# An antibody Fv against a glutaredoxin family protein

The target is a glutaredoxin family protein from Actinomycetota.

Target sequence: MSAVVTLYGRPGCHLCEEALVVVQRARARVAFELVEVDIEGDDELFRRMLERIPVVTIDGRDHAELFVDEQALVSALSSAHP

Starting Fv, numbered sequentially along each chain: VH: QITLKESGPTLVKPTQTLTLTCTVSGFSDPGDLLHWIRQPPGKALEWLGVIGGRGATVYNAAFMSRLTITKDNSKNQVVLTMNNMDPVDTATYYCARSRRDRLSFDYWGQGTLVTVSS VL: DIQMTQSPSSLSASVGDRVTITCKASQDISSYLAWYQQKPGKAPKLLIYDATSRHTGVPDRFSGSGYGTDFTFTISSLQPEDIATYFCQQSYLMPLTFGQGTKLEIK

The predicted pose of the binder on its target:
Amino acid sequence: MSAVVTLYGRPGCHLCEEALVVVQRARARVAFELVEVDIEGDDELFRRMLERIPVVTIDGRDHAELFVDEQALVSALSSAHP
Amino acid sequence: QITLKESGPTLVKPTQTLTLTCTVSGFSDPGDLLHWIRQPPGKALEWLGVIGGRGATVYNAAFMSRLTITKDNSKNQVVLTMNNMDPVDTATYYCARSRRDRLSFDYWGQGTLVTVSS
Amino acid sequence: DIQMTQSPSSLSASVGDRVTITCKASQDISSYLAWYQQKPGKAPKLLIYDATSRHTGVPDRFSGSGYGTDFTFTISSLQPEDIATYFCQQSYLMPLTFGQGTKLEIK
């Protein structure tokens, strides 16, 4: 089973767009399912995440907040799913 | 609105550690990003790294082995630490603000020239 | 890393002339491009963001255009106070990178 990488963001968030580019580059190197979540669709999620986005989780566990590093993501995915 | 001011030593010897402080006045938006950027004399600007309101950081890979950016929220200060200084690190160092949704720099400190020499 | 290449490296023009400076990115950066003015001994000033949008308080003689990899900065009628170095910056991906600058002088 491939890992699930979730990217939390919102429309108009440039760092979220940058994070998506980085996550897609990582996806070219390591297989995983990508789920994008718009935090505007849930009031509690919005309140919790607004000052943190973009947030990347791997299998529901926080991996990165605000800035996403391609190599760090690849390494974390390689360690979790050898 | 927002005022940024760099402070710290202007002369550093090779191998020493540089510490620069950016003091932020009027800065209250938690989504704003604070960057360190340097400009060697007569050369292009070089982006060093950035810190977010909650302390997340990204460093330019060319400098990341010797670069640390931290925040002191009690003093409204962002601190750059750069180890193992060399004469090629002589530059004017700026702190600058970008918005989270726009990675252009709309506020700059006036800059501080740091000279690295024996 | 995304490299930004400016042309020309220096430029001499008369008051009232139209001035054009170009910037080329080493990869597609969509519209994520800013232009700055820097006078000697001073911090840069933001003029244009997102390739075409003027920053608050910037005179309308300054404009930007382009998309993808090729960008243009224009001063429609050069004024004496426009003597400066101008440079672009890609705002697409970190590390953020800058053009080497174009030094603008009055004849």

Nothing here has been measured; all structures and effects on binding are computed predictions.

## Light-chain M94Y

Light-chain M94Y is predicted to be strongly unfavorable for binding. In the starting design, which is the first template, Met94 of CDR-L3 rests against target Phe67 while its backbone hydrogen-bonds to target Glu18. The tyrosine variant has no reliable bound structure, perhaps because a ring tipped with a polar hydroxyl fits this spot poorly.

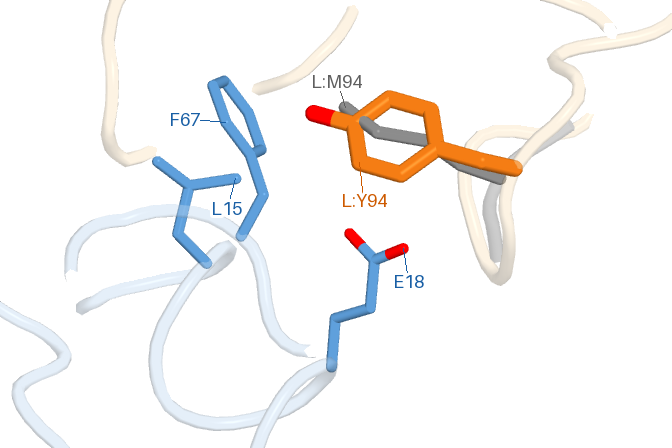
Light-chain M94Y beside target Leu15, Glu18 and Phe67, with the old side chain gray, the new one orange and target residues blue. Dashes in these pictures mark polar contacts in a single prediction; a bond that most other predictions lack is treated as absent in the text.

## Heavy-chain S98Q

With heavy-chain S98Q, the binder is expected to hold the target less avidly. Ser98 in CDR-H3 makes no consistent contact with the target, and the variant's placement is uncertain, so contacts do not explain the loss. Serine stays.

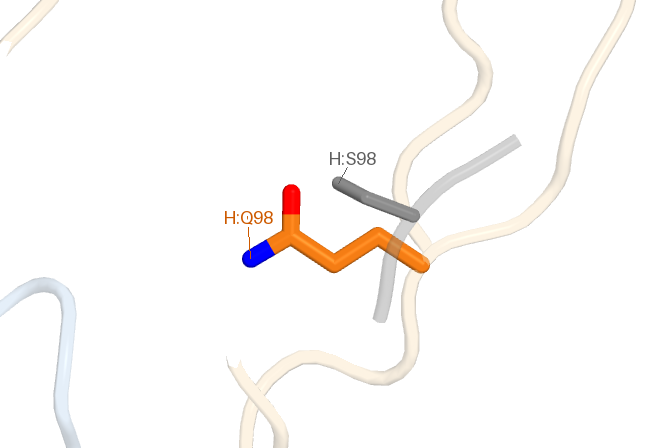
Heavy-chain S98Q, with no target residue near enough to be drawn.

## Heavy-chain P30S

The prediction classes heavy-chain P30S as roughly affinity-neutral. Proline and serine at this CDR-H1 position both only graze target Glu51, so there seems little to gain or lose. The template keeps proline.

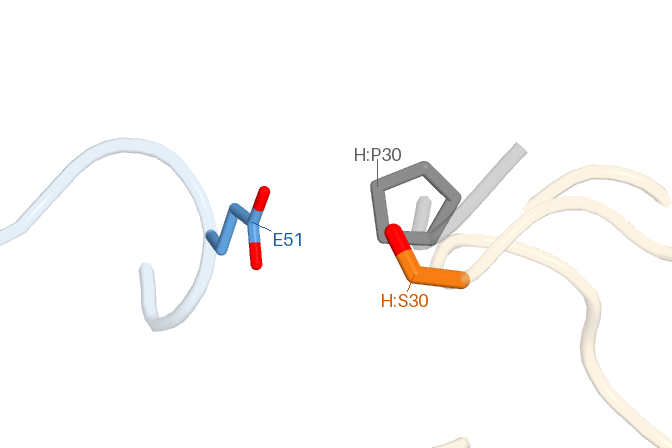
Heavy-chain P30S beside target Glu51.

## Heavy-chain V50Y

The heavy-chain V50Y variant's modelled grip is far looser than the template's. Val50 in CDR-H2 sets a compact hydrocarbon group against target Phe67. Tyrosine yields no dependable complex and may be too large for the space, so valine remains.

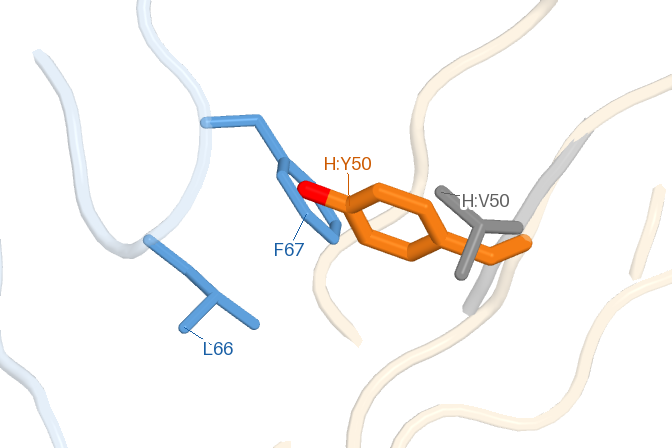
Heavy-chain V50Y laid onto the template's pose, with target Leu66 and Phe67.

## Heavy-chain R54Y

Heavy-chain R54Y is computed to be unfavorable. Arg54 in CDR-H2 forms a salt bridge with target Glu65 and lies against both that residue and the like-charged target Arg52. Tyrosine would remove any repulsion but also the salt bridge, probably a net loss. The variant cannot be placed with confidence and is set aside.

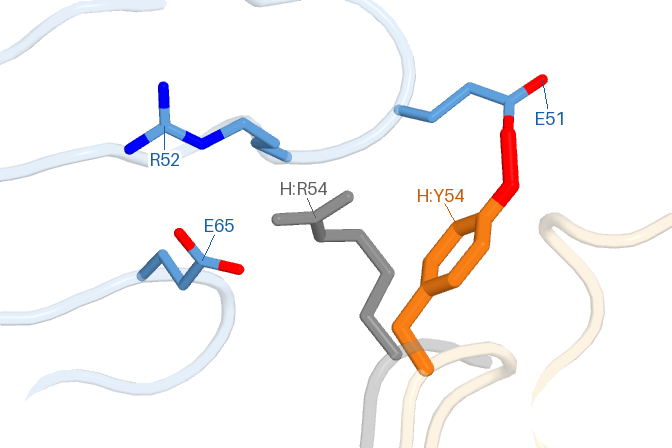
Heavy-chain R54Y with target Glu51, Arg52 and Glu65.

## Heavy-chain L103S

With heavy-chain L103S, the binder is predicted to bind less avidly. Leu103 in CDR-H3 nestles against the helical target residues His14 and Leu15. A small, polar serine presumably cannot cover that surface, though the variant's geometry is unresolved. Leucine is retained.

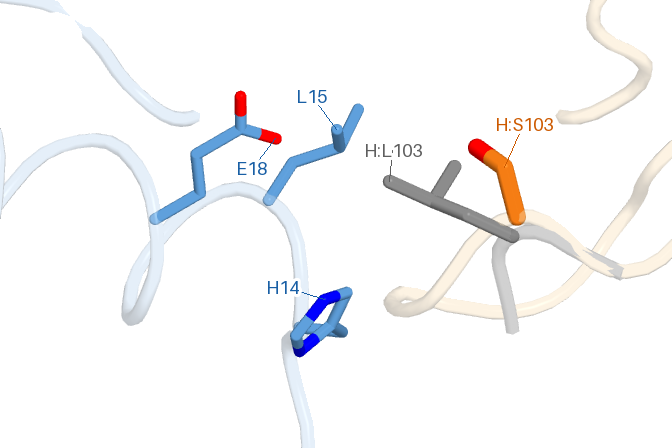
Heavy-chain L103S laid onto the template's pose, with target His14, Leu15 and Glu18.

## Heavy-chain R54H

Heavy-chain R54H is classed as affinity-reducing in the prediction, and no clear binding mode emerges. Histidine is shorter than arginine and mostly uncharged at neutral pH, making it an unlikely substitute in the salt bridge to target Glu65. The template stands.

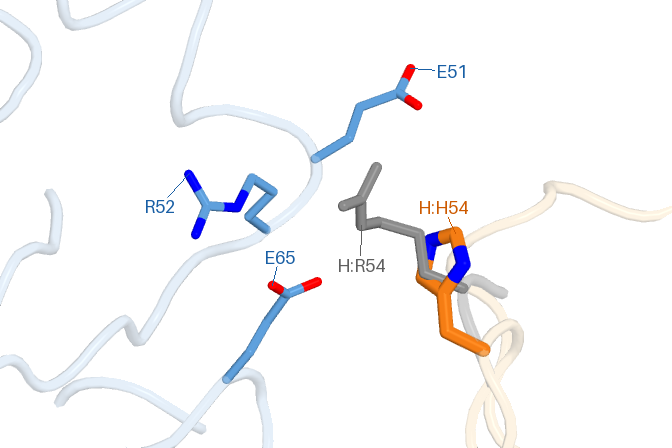
Heavy-chain R54H with target Glu51, Arg52 and Glu65.

## Heavy-chain A56P and R100S

With heavy-chain A56P and R100S together, the computed grip is about as tight as before. In CDR-H2, Pro56 keeps alanine's contacts with target Leu66 and Phe67 and adds Glu65. In CDR-H3, Arg100 lies along target Leu15 and Leu66 and hydrogen-bonds to the backbone of target Leu50, whereas serine merely brushes Leu15. A gain may offset a loss, or both swaps may matter little. Neither is carried forward.

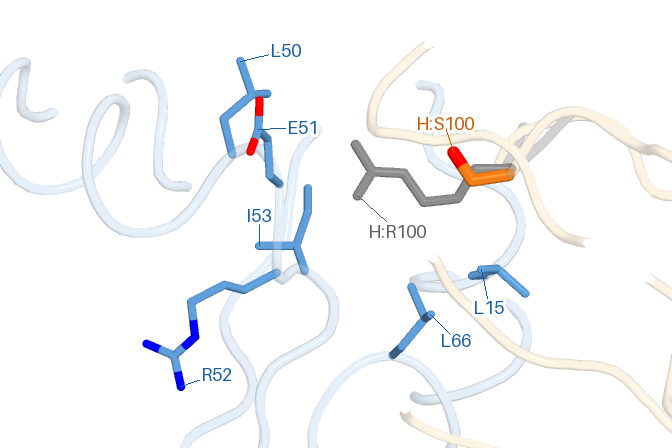
Heavy-chain R100S with target Leu15, Leu50 through Ile53, and Leu66.

## Heavy-chain R54Q

The predicted effect of heavy-chain R54Q is unfavorable, and the bound arrangement is uncertain. Glutamine can donate hydrogen bonds but has no charge to pair with target Glu65. Three different replacements now fall short, suggesting that arginine's charge and reach outweigh its closeness to target Arg52. Arginine stays.

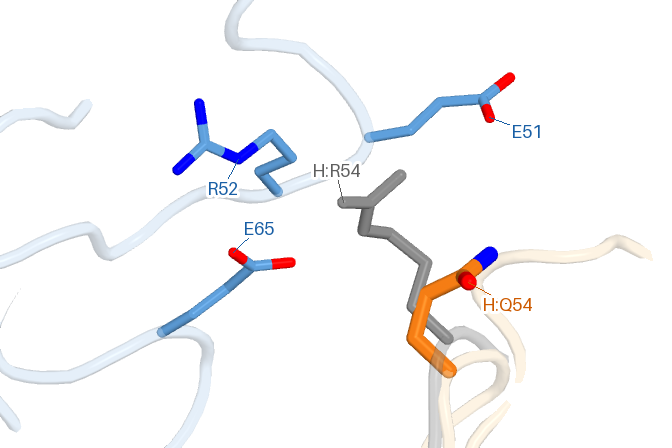
Heavy-chain R54Q with target Glu51, Arg52 and Glu65.

## Heavy-chain L103V

With heavy-chain L103V, the binder is expected to bind far less avidly, and no trustworthy complex results. Valine is hydrophobic but shorter than leucine and branched nearer the backbone. Taken with the serine result, this suggests that covering target His14 and Leu15 depends on length and shape. The template keeps leucine.

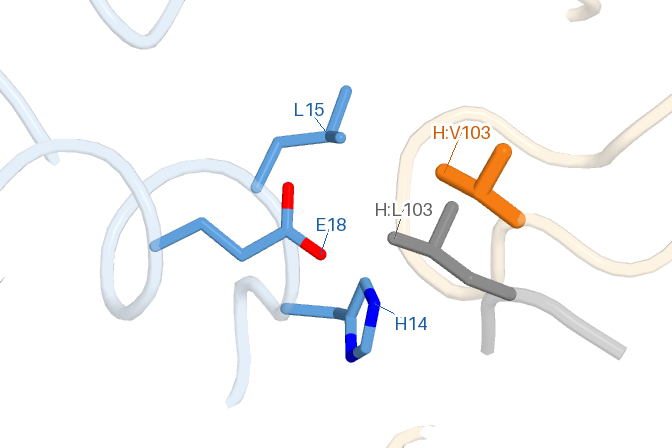
Heavy-chain L103V with target His14, Leu15 and Glu18.

## Heavy-chain G52Y

The prediction marks heavy-chain G52Y as strongly affinity-reducing. Gly52 in CDR-H2 only skims target Leu66 and Phe67, but light contact need not mean spare room. Tyrosine may collide with them or distort the loop; no reliable structure settles the question. Glycine remains.

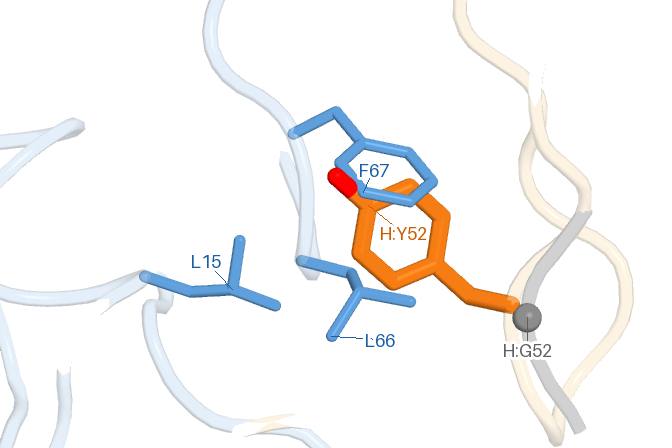
Heavy-chain G52Y laid onto the template's pose, with target Leu15, Leu66 and Phe67.

## Heavy-chain V58F and light-chain Y92E

The variant combining heavy-chain V58F and light-chain Y92E has a tighter modelled grip and becomes the template. Phe58 in CDR-H2 keeps valine's contact with target Phe67 and extends to target Asp69. Position 92 in CDR-L3 hydrogen-bonds to target His14 through its backbone with either side chain. Broader aromatic packing is a plausible cause, but neither swap is tested alone.

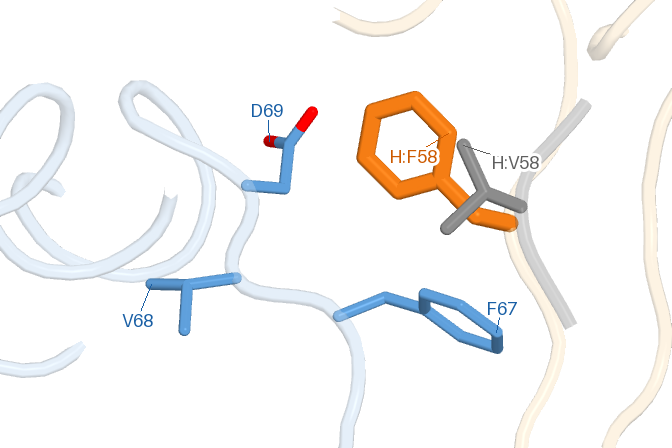
Heavy-chain V58F with target Phe67, Val68 and Asp69.

## Heavy-chain A56N and light-chain E92Y

Together, heavy-chain A56N and light-chain E92Y are predicted to be favorable, and both enter the template. Asn56 preserves alanine's packing against target Leu66 and Phe67, and also meets target Glu65, hydrogen-bonding to its backbone and side chain. The restored light-chain Tyr92 keeps the backbone bond to target His14. The added polar contacts could explain the gain, though the returning tyrosine may contribute.

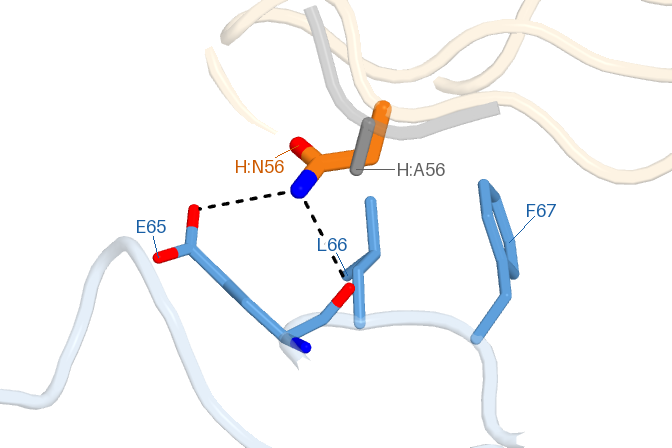
Heavy-chain A56N with target Glu65, Leu66 and Phe67.

## Light-chain M94F

With light-chain M94F, the binder is expected to bind more avidly, and the swap is kept. Phe94 retains methionine's contacts with target Glu18 and Phe67, including the backbone hydrogen bond to Glu18, and also reaches target Leu15. The ring appears to suit this largely hydrophobic spot. That points to the hydroxyl as tyrosine's liability, although the two swaps are made on different templates.

Other contacts shift too. Heavy-chain Arg100 leaves target Leu66 and gains backbone-to-backbone hydrogen bonds with target His14 and Leu15, while light-chain Tyr92 meets target Val21. Of its links to target Glu65, heavy-chain Asn56 keeps only the bond to the backbone.

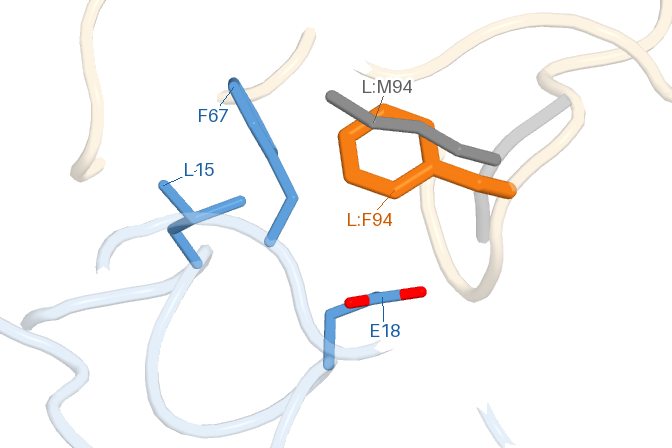
Light-chain M94F with target Leu15, Glu18 and Phe67.

## Light-chain L93W

Light-chain L93W is computed to be affinity-reducing. Leu93 in CDR-L3 spans Glu18 and Val21 on the target helix, whereas tryptophan contacts only Glu18. Heavy-chain Phe58 also loses target Asp69, and heavy-chain Arg100 trades its backbone bonds with target His14 and Leu15 for a bond to the Glu51 backbone and contact with Leu66. Light-chain Tyr92 regains a backbone bond to target His14. The bulky indole may nudge the whole interface into a poorer fit, and leucine stays.

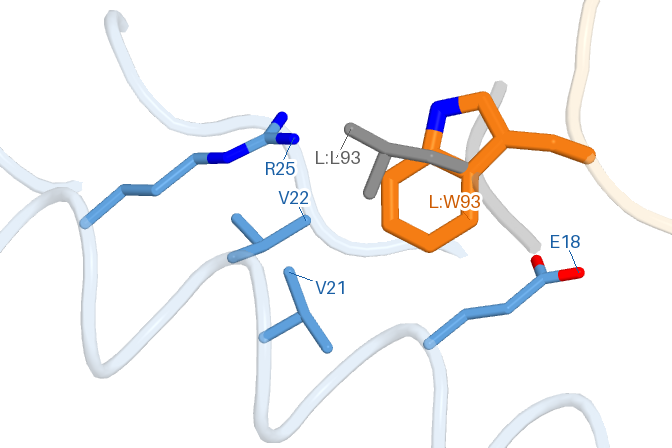
Light-chain L93W with target Glu18, Val21, Val22 and Arg25.

## Heavy-chain V50Y and N56R

With heavy-chain V50Y and N56R, the predicted grip is far looser, and no convincing complex forms. In the template, both positions touch target Phe67, and Asn56 also engages target Leu66 and the Glu65 backbone. V50Y alone is very costly on the starting template and could account for the loss, leaving arginine's effect unknown. Neither swap is kept.

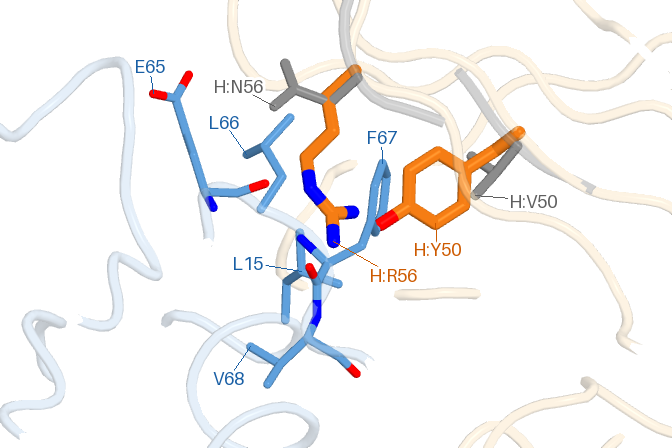
Heavy-chain V50Y and N56R laid onto the template's pose, with target Leu15 and Glu65 through Val68.

## Heavy-chain N56S

Heavy-chain N56S has essentially no predicted effect. Like asparagine, serine hydrogen-bonds to the backbone of target Glu65 and sits against target Leu66 and Phe67, so either small polar residue seems to serve. Heavy-chain Pro30 gains contact with target Glu51 without evident benefit. The template keeps asparagine.

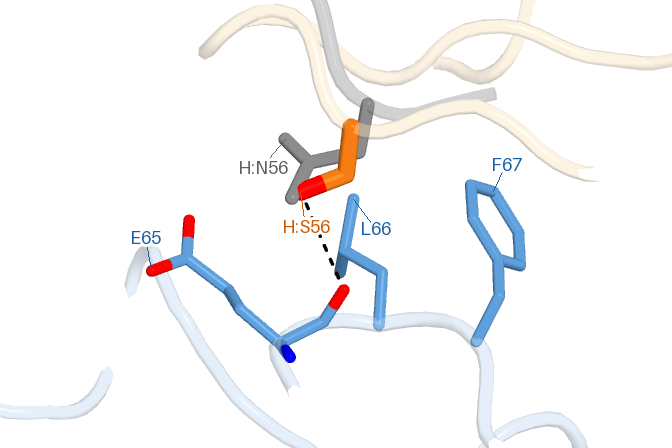
Heavy-chain N56S with target Glu65, Leu66 and Phe67.

## Light-chain Y32R

With light-chain Y32R, the binder is predicted to bind more avidly, and the swap is adopted. Tyr32 in CDR-L1 hydrogen-bonds to target Glu17 in the starting design, but in the current template it only leans on target His14. Arginine keeps that contact, adds a hydrogen bond to His14 and forms a salt bridge with Glu17. Its long, positively charged side chain apparently complements both helical residues at once.

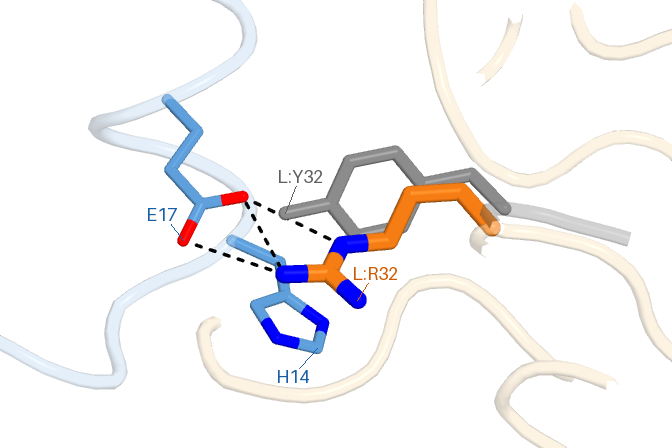
Light-chain Y32R with target His14 and Glu17.

## The resulting design

The best design of the series carries heavy-chain A56N and V58F with light-chain Y32R and M94F. It is predicted to bind far better than the start, and its interface is modelled with confidence.

Final Fv: VH: QITLKESGPTLVKPTQTLTLTCTVSGFSDPGDLLHWIRQPPGKALEWLGVIGGRGNTFYNAAFMSRLTITKDNSKNQVVLTMNNMDPVDTATYYCARSRRDRLSFDYWGQGTLVTVSS VL: DIQMTQSPSSLSASVGDRVTITCKASQDISSRLAWYQQKPGKAPKLLIYDATSRHTGVPDRFSGSGYGTDFTFTISSLQPEDIATYFCQQSYLFPLTFGQGTKLEIK

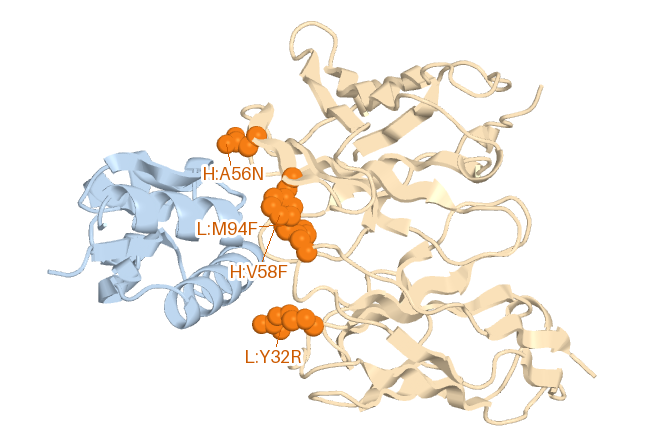
The whole final complex, with the target pale blue, the binder pale orange and side chains that differ from the start as orange spheres.

## What this target wants from a binder

The predictions favor closely fitted hydrophobic side chains around target Phe67, supplied by heavy-chain Leu33, Val50 and Phe58 and light-chain Phe94. The evidence for Phe58 comes only from a paired swap. Nearby, target Glu65 is best served by a salt bridge from heavy-chain Arg54, and its backbone accepts either asparagine or serine as a partner at heavy-chain position 56.

Along the target helix, they favor leucine at heavy-chain 103 against His14 and Leu15, leucine at light-chain 93 against Glu18 and Val21, and arginine at light-chain 32 for His14 and Glu17. Heavy-chain Arg100 and Asp101 add hydrogen bonds, although the need for their side chains is not established.

The swaps predicted to weaken binding are tyrosine at heavy-chain 50 or 52 or light-chain 94, tryptophan at light-chain 93, shorter residues at heavy-chain 103, uncharged ones at heavy-chain 54, and glutamine at heavy-chain 98. Added size appears to help where it preserves the existing packing and reaches a further, chemically matched partner.